# Designing a minibinder for a Ysc84 domain protein

The target is a bacterial Ysc84 actin-binding domain-containing protein.

Target sequence: MYTTPISGRGRLIRFAMTLLAFLAVGAAHADSAREIDAHADAALSEFRRTVKGADEYLAAAKGVLVIPEVKKVGLVVGGQWGDGALRIGGKTVDYYRLAAASVGFQAGVQQANYLFIFLTEAALNDFRTGKGWDAGIDAGVTLIDESVGASVDTLKAKSSVVAFIFGKEGLMGGYSLKGQKLTKFKPE

Starting binder: SDEEMIRLLRVMAGLYVEKNVPFQEAVEFVYKQLLAHGYSEKDAQRYANIFMLAYIDEWEKKQ

Predicted structure:
């Protein structure tokens, strides 16, 4: 006998009671605005150090959304979660959370940094007014990888927002923005 | 039943959001407890994914 079934309703009730008990004891720690900003600073430094053309992209930006250390959720349950800061003129103006029900990472990768550069004021203002992309990342966002290699001037002619997924060794390939949401929130 | 489980998961997701249980911990706990209560890996993955989607949806509504 590979299963020892408790009655279906009995099992459900016990599971429910366990979830309720955990709720009373759940983890107390959440990232503060200060922690998000510190991680965002580190991710921006890494972007400048590892991504070709980073300073040119940043110079063209009307706003920069940086989501450091987006993490894979669970080993067998697919999902992504990360907290980030939207910066205008080098100052954080709002905080956003990236969430997805599917993993965008290659096997073995546990986290990555995401960065979005708003190349136009209109795109930046639309993002802020809509409180992010809570129905999914806009189809007009161009994901930059090493194979693209386009200049900032070329990208400005074709895109209003460009995105980068990177780590300690630079841009990471094989990613998709499909199914990912960004929602404005207020950190603790 | 499956329907009862799905309703439970949606209710619990809302409660977990209200109590600020971190997303990663919430999803991982639900998955592990499904396995511990005798659900197959296939069912545990499916139900944990339903909980995860519900958590994200409830959190977004509160922003």
């Amino acid at each position: 006998m590979y299963t020892t079934p408790i009655s279906g309703r009995g099992r459900l009730i016990r599971f429910a009671m366990t979830l309720l008990a955990f709720l009373a004891v759940g983890a107390a720690h959440a990232d503060s605005a200060r922690e998000i900003d510190a991680h965002a600073d580190a991710a921006l430094s890494e972007f400048r150090r590892t991504v070709k053309g980073a300073d040119e992209y940043l110079a063209a930006a009307k706003g920069v959304l940086v989501i450091p250390e987006v993490k894979k959720v669970g080993l067998v349950v697919g999902g992504q979660w990360g907290d980030g800061a939207l910066r205008i003129g080098g100052k954080t103006v709002d905080y956003y959370r990236l969430a997805a029900a599917s993993v965008g990472f290659q096997a073995g990768v546990q986290q990555a940094n995401y960065l979005f550069i708003f190349l136009t004021e209109a795109a930046l203002n639309d993002f802020r007014t809509g409180k992010g992309w809570d129905a999914g990342i806009d189809a007009g966002v161009t994901l930059i990888d090493e194979s693209v290699g386009a200049s900032v001037d070329t990208l400005k002619a074709k895109s209003s927002v460009v995105a980068f997924i990177f780590g300690k060794e630079g841009l990471m390939g094989g990613y998709s923005l499909k199914g990912q949401k960004l929602t404005k929130f207020k950190p603790e | 039943s499956d329907e009862e489980m799905i309703r439970l998961l949606r209710v619990m997701a809302g409660l977990y959001v209200e109590k600020n249980v971190p997303f990663q911990e919430a999803v991982e706990f639900v998955y592990k407890q499904l396995l511990a209560h005798g659900y197959s890996e296939k069912d545990a993955q499916r139900y944990a994914n339903i909980f995860m989607l519900a958590y994200i949806d409830e959190w977004e509504k509160k922003q």

All structures and binding effects described here are computed predictions, not measurements.

## The binder's second helix and the target's Val73 and Trp81

What happens when F23Y adds a hydroxyl to the binder's Phe23?

Prediction: Computed binding goes down, so the starting binder remains the working design. Phe23 rests against the target's Val73 and Trp81. Tyrosine keeps Trp81 and forms a hydrogen bond to the backbone of target Ala100, but leaves Val73, while the binder's Tyr31 loses target Val76 and Val77. The new bond apparently does not repay the lost hydrophobic packing.

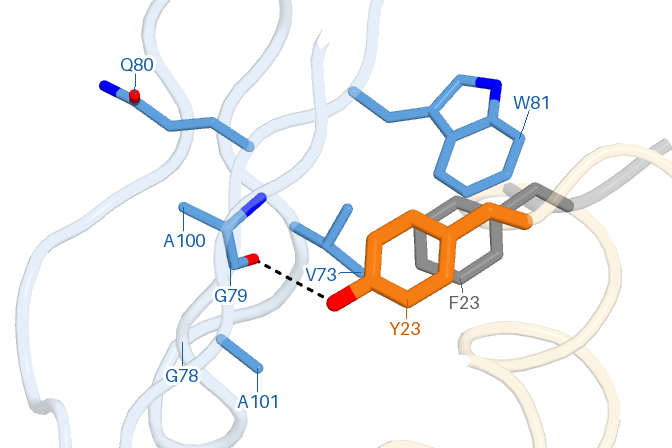
F23Y near target Val73, Trp81 and Ala100, with the old side chain in gray, the new one in orange and target residues in blue. Throughout, dashed lines are the polar contacts of just the one model drawn; only those that persist from model to model count as bonds in the text.

What does an aromatic ring do at the next position, in Q24F?

Prediction: This mutant is predicted to bind better and becomes the working design. The binder's Gln24 touched only target Val73, whereas phenylalanine also reaches Lys71, Gly79, Gln80 and Trp81. Elsewhere, binder Ile56 gains target Ala100, and binder Trp59 gains target Trp81. A nonpolar side chain probably covers this surface better than a polar amide does.

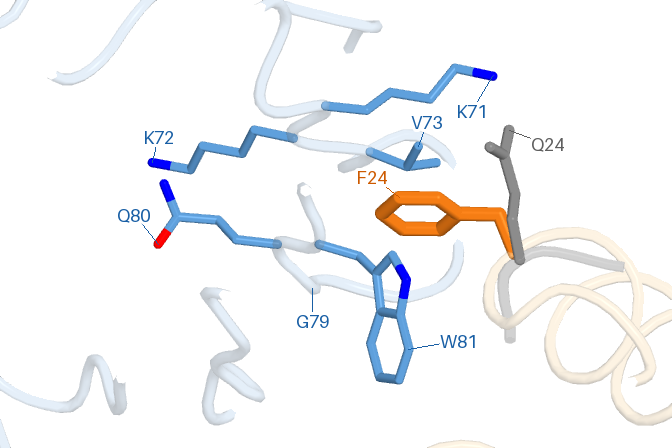
Q24F with target Lys71, Val73, Gly79, Gln80 and Trp81.

## Near the target's Val76 and its helix

Does it matter if Q45E puts a negative charge on the binder's third helix?

Prediction: The modelled interaction is about the same, and the working design keeps Gln45. Glutamine lies against target Val76 and Phe105, while glutamate retains only Val76. The Phe105 contact therefore seems to contribute little.

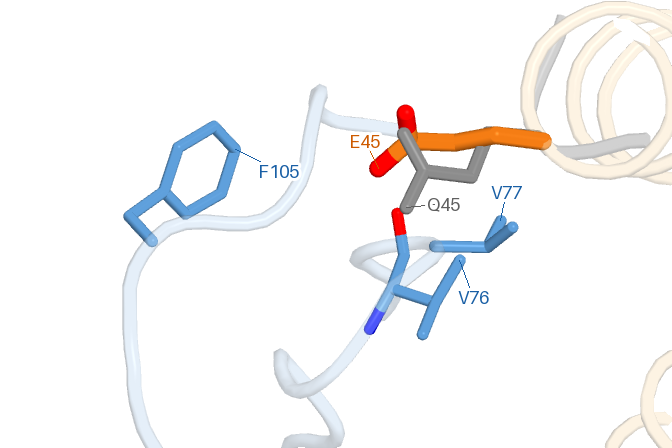
Q45E beside target Val76, Val77 and Phe105.

How does V21N, a polar replacement in the loop after the binder's first helix, fare?

Prediction: Computed binding hardly moves, and the mutation is not kept. Val21 only grazes target Phe22 and Leu23, and asparagine is similarly loose against Phe22 and Gly26. Binder Gln45 also loses target Phe105. With so little contact at position 21, there is probably little to disturb.

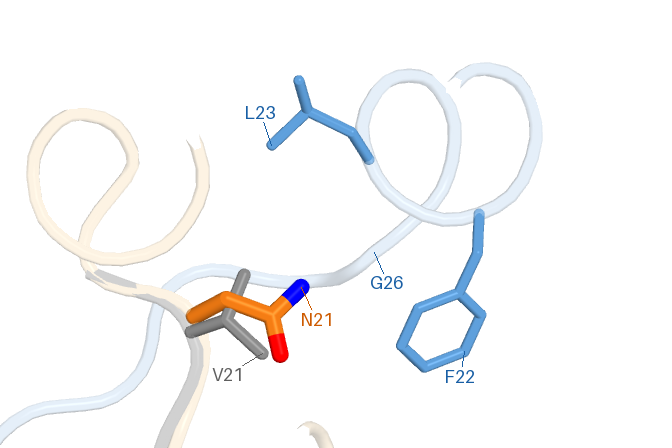
V21N with target Phe22, Leu23 and Gly26.

What follows when L34R brings a long, charged side chain into the binder's second helix?

Prediction: The modelled interaction gets weaker, so Leu34 stays. Both leucine and arginine contact target Phe15, but the interface shifts elsewhere. Binder Leu15 loses target Leu23, and binder Phe24 loses target Gly79 and Gln80, although contacts form with target Ala28, Lys72 and Thr183. Leucine may simply fit the hydrophobic surroundings of Phe15 better than a group that prefers water.

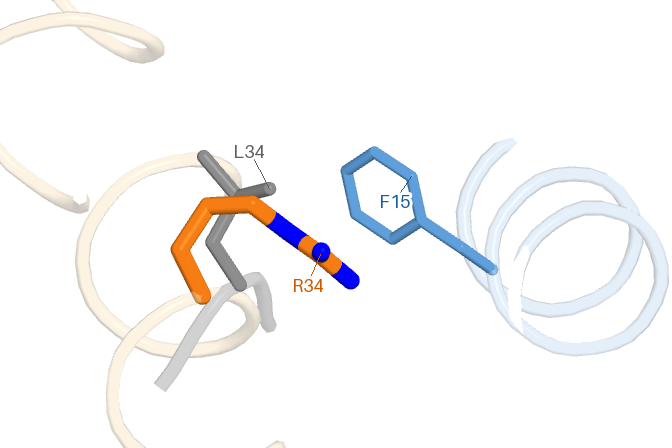
L34R next to target Phe15.

## Around the target's Trp81 and Ala99

What if F23L exchanges the binder's aromatic ring for a smaller aliphatic group?

Prediction: The mutant is predicted to bind worse and is set aside. Leucine touches target Trp81, as Phe23 does in the working design. However, binder Ile56 loses target Ala100, and a new hydrogen bond from binder Asn20 to target Glu188 does not rescue the mutant. Taken with F23Y, this suggests that the site prefers a flat ring with no polar tip.

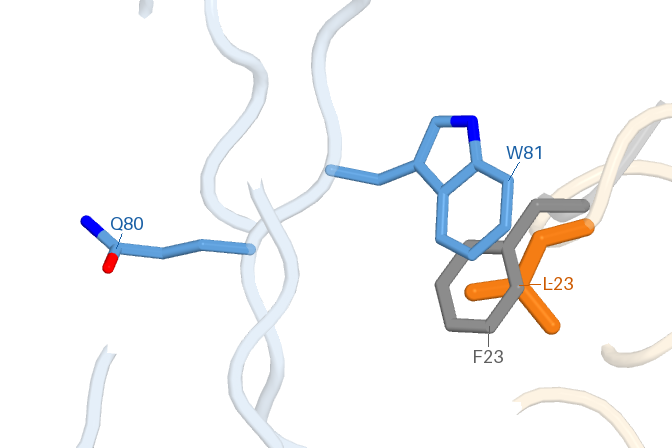
F23L alongside target Gln80 and Trp81.

How does the same exchange play out one residue along, as F24L?

Prediction: Computed binding holds roughly steady, and the working design keeps Phe24. Leucine retains target Lys71 and Val73 but gives up Gly79, Gln80 and Trp81, while binder Pro22 picks up target Ala28. Nonpolar contact around Lys71 and Val73 may thus matter more than the ring's wider reach.

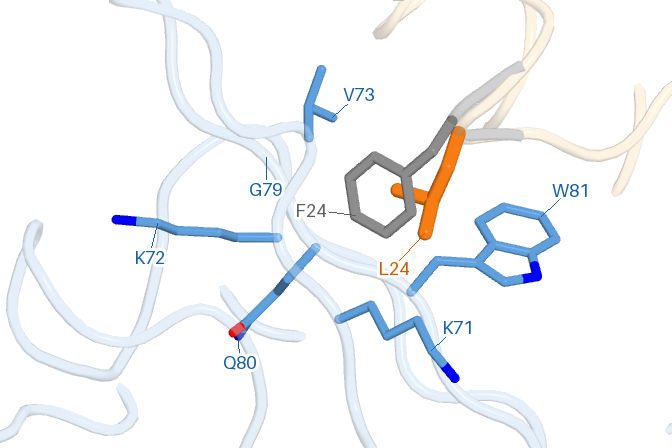
F24L among target Lys71, Val73, Gly79, Gln80 and Trp81.

What is the effect of I56F, which enlarges a hydrophobic residue in the binder's third helix?

Prediction: Computed binding goes down, and Ile56 is retained. Isoleucine sits against target Ala99 and Ala100. Phenylalanine keeps Ala99 but trades Ala100 for Lys181, and binder Phe24 loses target Gly79 and Gln80. The ring may be too bulky to settle here without disturbing nearby packing.

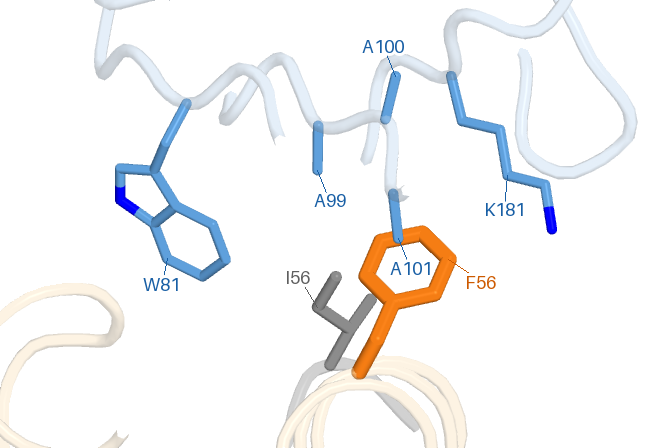
I56F with target Trp81, Ala99, Ala100 and Lys181.

And what about I56L, which keeps the size but moves the branch point?

Prediction: This mutant is also predicted to bind worse and is dropped. Leucine contacts target Trp81 in place of Ala99 and Ala100. Both replacements are hydrophobic and both lose Ala100, which suggests that isoleucine's particular shape suits this part of the target strand.

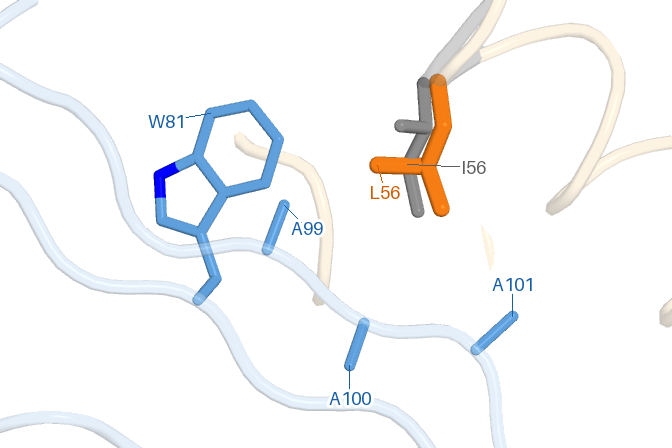
I56L with target Trp81, Ala99, Ala100 and Ala101.

What comes of F24I, which places a branch close to the binder's backbone?

Prediction: The modelled interaction gets stronger, and Ile24 enters the working design. Isoleucine keeps target Lys71, Val73 and Trp81, releases Gly79 and Gln80, and adds Lys72. Nearby, binder Val27 regains target Val73, and binder Glu28 recovers a hydrogen bond to the backbone of target Gly74. Binder Gln45 loses target Phe105. Since leucine only matched phenylalanine, the benefit probably comes from isoleucine's branching, which may let its neighbors settle closer.

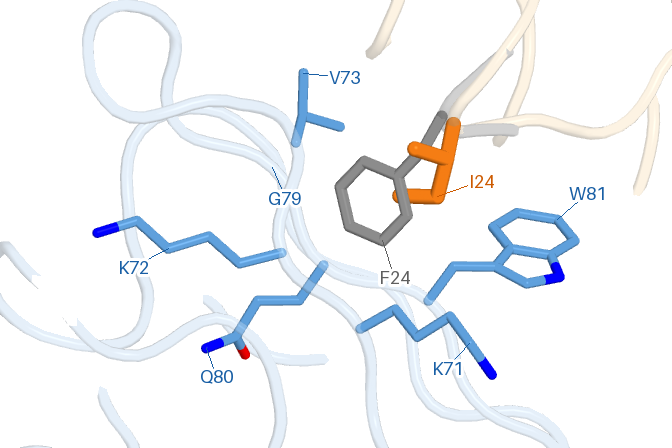
F24I with target Lys71, Lys72, Val73 and Trp81.

## The target's loops at Ser102 and Val73

How does the binder respond to N49K, a longer, positively charged side chain in its third helix?

Prediction: Computed binding goes up, so Lys49 joins Ile24 in the working design. Asn49 had no consistent contact with the target, but lysine reaches target Ser102 and Val103. Binder Met52 also gains target Gly79. No salt bridge appears, so the gain plausibly comes from lysine's long hydrocarbon stem lying along the loop.

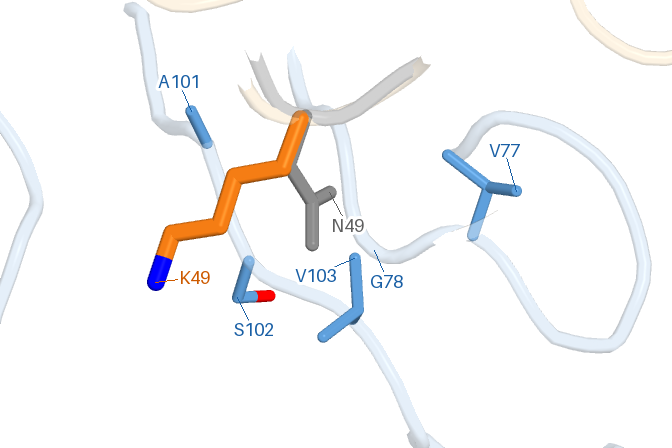
N49K near target Ala101, Ser102 and Val103.

With Lys49 in place, what does I24F do?

Prediction: The modelled interaction gets weaker, and Ile24 stays. Both side chains touch target Lys71, Lys72, Val73 and Trp81. Binder Phe23 and Glu60 gain packing against target Val73 and Thr183, respectively, while binder Glu4 loses target Leu12. These contacts do not readily explain the drop, but it agrees with the earlier preference for isoleucine.

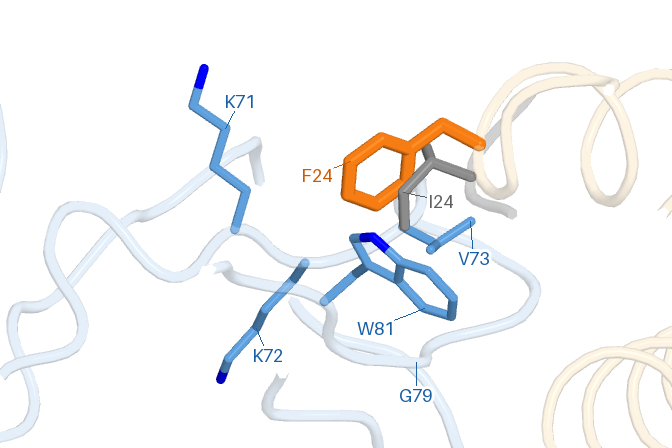
I24F beside target Lys71, Lys72, Val73 and Trp81.

## The binder's first helix and adjoining loop

What changes when M12F replaces a flexible binder side chain with a rigid ring?

Prediction: The mutant is predicted to bind about equally well, and Met12 is kept. Methionine lies against Leu19 and Leu20 of the target helix. Phenylalanine holds both and adds Ala16, but binder Val30 loses target Leu19. The gain and the loss may offset each other.

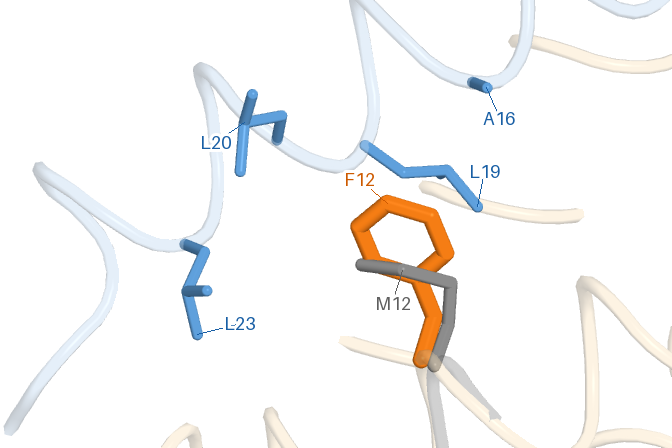
M12F with target Ala16, Leu19, Leu20 and Leu23.

What does M5R do by placing a charge near the start of the same binder helix?

Prediction: Computed binding goes down sharply, and the working design keeps Met5. Methionine nestles against target Leu12 and Phe15, whereas arginine merely brushes Leu12. Binder Glu4 also loses target Leu12, and binder Val30 loses target Leu19. The likely cause is the removal of a hydrophobic anchor from a nonpolar face of the target helix.

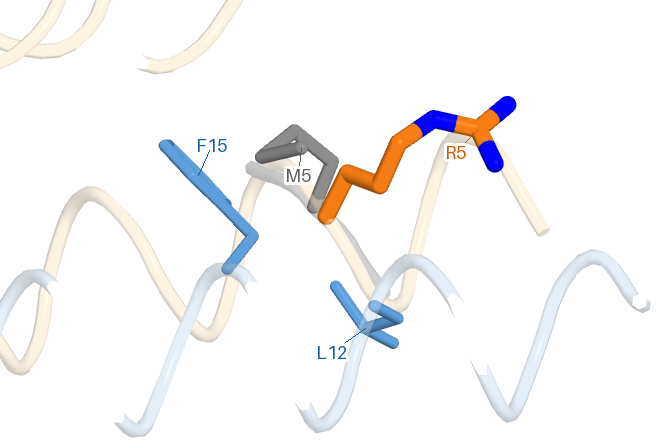
M5R next to target Leu12 and Phe15.

How does V21N behave now that the binder carries Ile24 and Lys49?

Prediction: The modelled interaction is again essentially unchanged, so Val21 remains. Valine now contacts target Ala27, while asparagine only skims Phe22, Leu23, Gly26 and Ala27. Binder Met52 also loses target Gly79. A neutral result in both backgrounds suggests that this loop position bears little of the load.

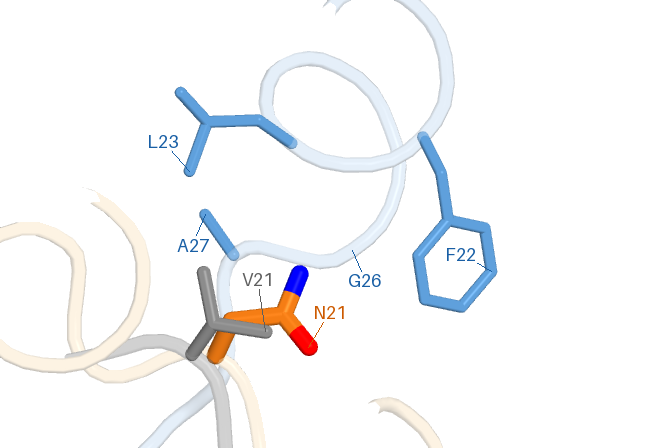
V21N near target Phe22, Leu23, Gly26 and Ala27.

## The whole interface

The best design overall carries Q24I and N49K, and it is predicted to bind far better than the starting binder, with a confidently modelled interface.

Final binder: SDEEMIRLLRVMAGLYVEKNVPFIEAVEFVYKQLLAHGYSEKDAQRYAKIFMLAYIDEWEKKQ

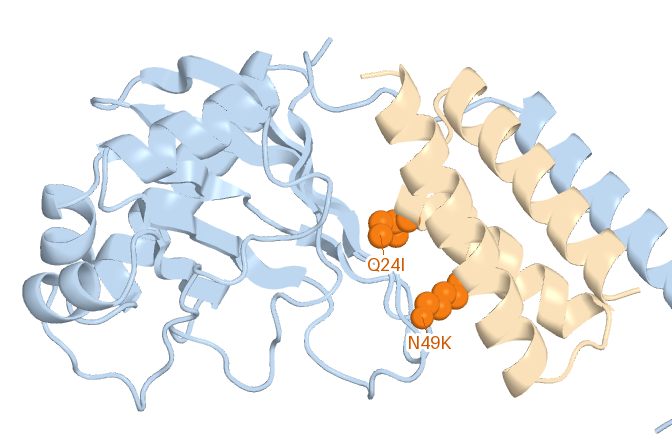
The final complex, with the target in pale blue, the binder in pale orange and the side chains from Q24I and N49K as orange spheres.

The predictions favor a binder that covers two largely hydrophobic regions. One is the target helix from Leu12 to Leu23, met by binder Met5, Leu8, Met12, Tyr16, Phe29 and Leu34, among others. Positions 5 and 34 do better with their nonpolar side chains than with arginine, especially position 5, while position 12 accepts methionine or phenylalanine.

The other is the set of target strands and loops around Val73, Trp81 and Ala99 to Val103, where shape appears to matter as much as hydrophobicity. Here the predictions favor phenylalanine at binder position 23, isoleucine at 24 and 56, and the long reach of lysine at 49. Binder Met52, Trp59 and Glu60 also contact this region, the last through a salt bridge to target Lys181, but their importance is untested. Binder positions 21 and 45 tolerate the polar replacements tried.

The modelled results argue against arginine facing target Phe15, tyrosine or leucine at binder position 23, and phenylalanine or leucine at position 56. They favor side chains that fit their own site while preserving the packing of their neighbors.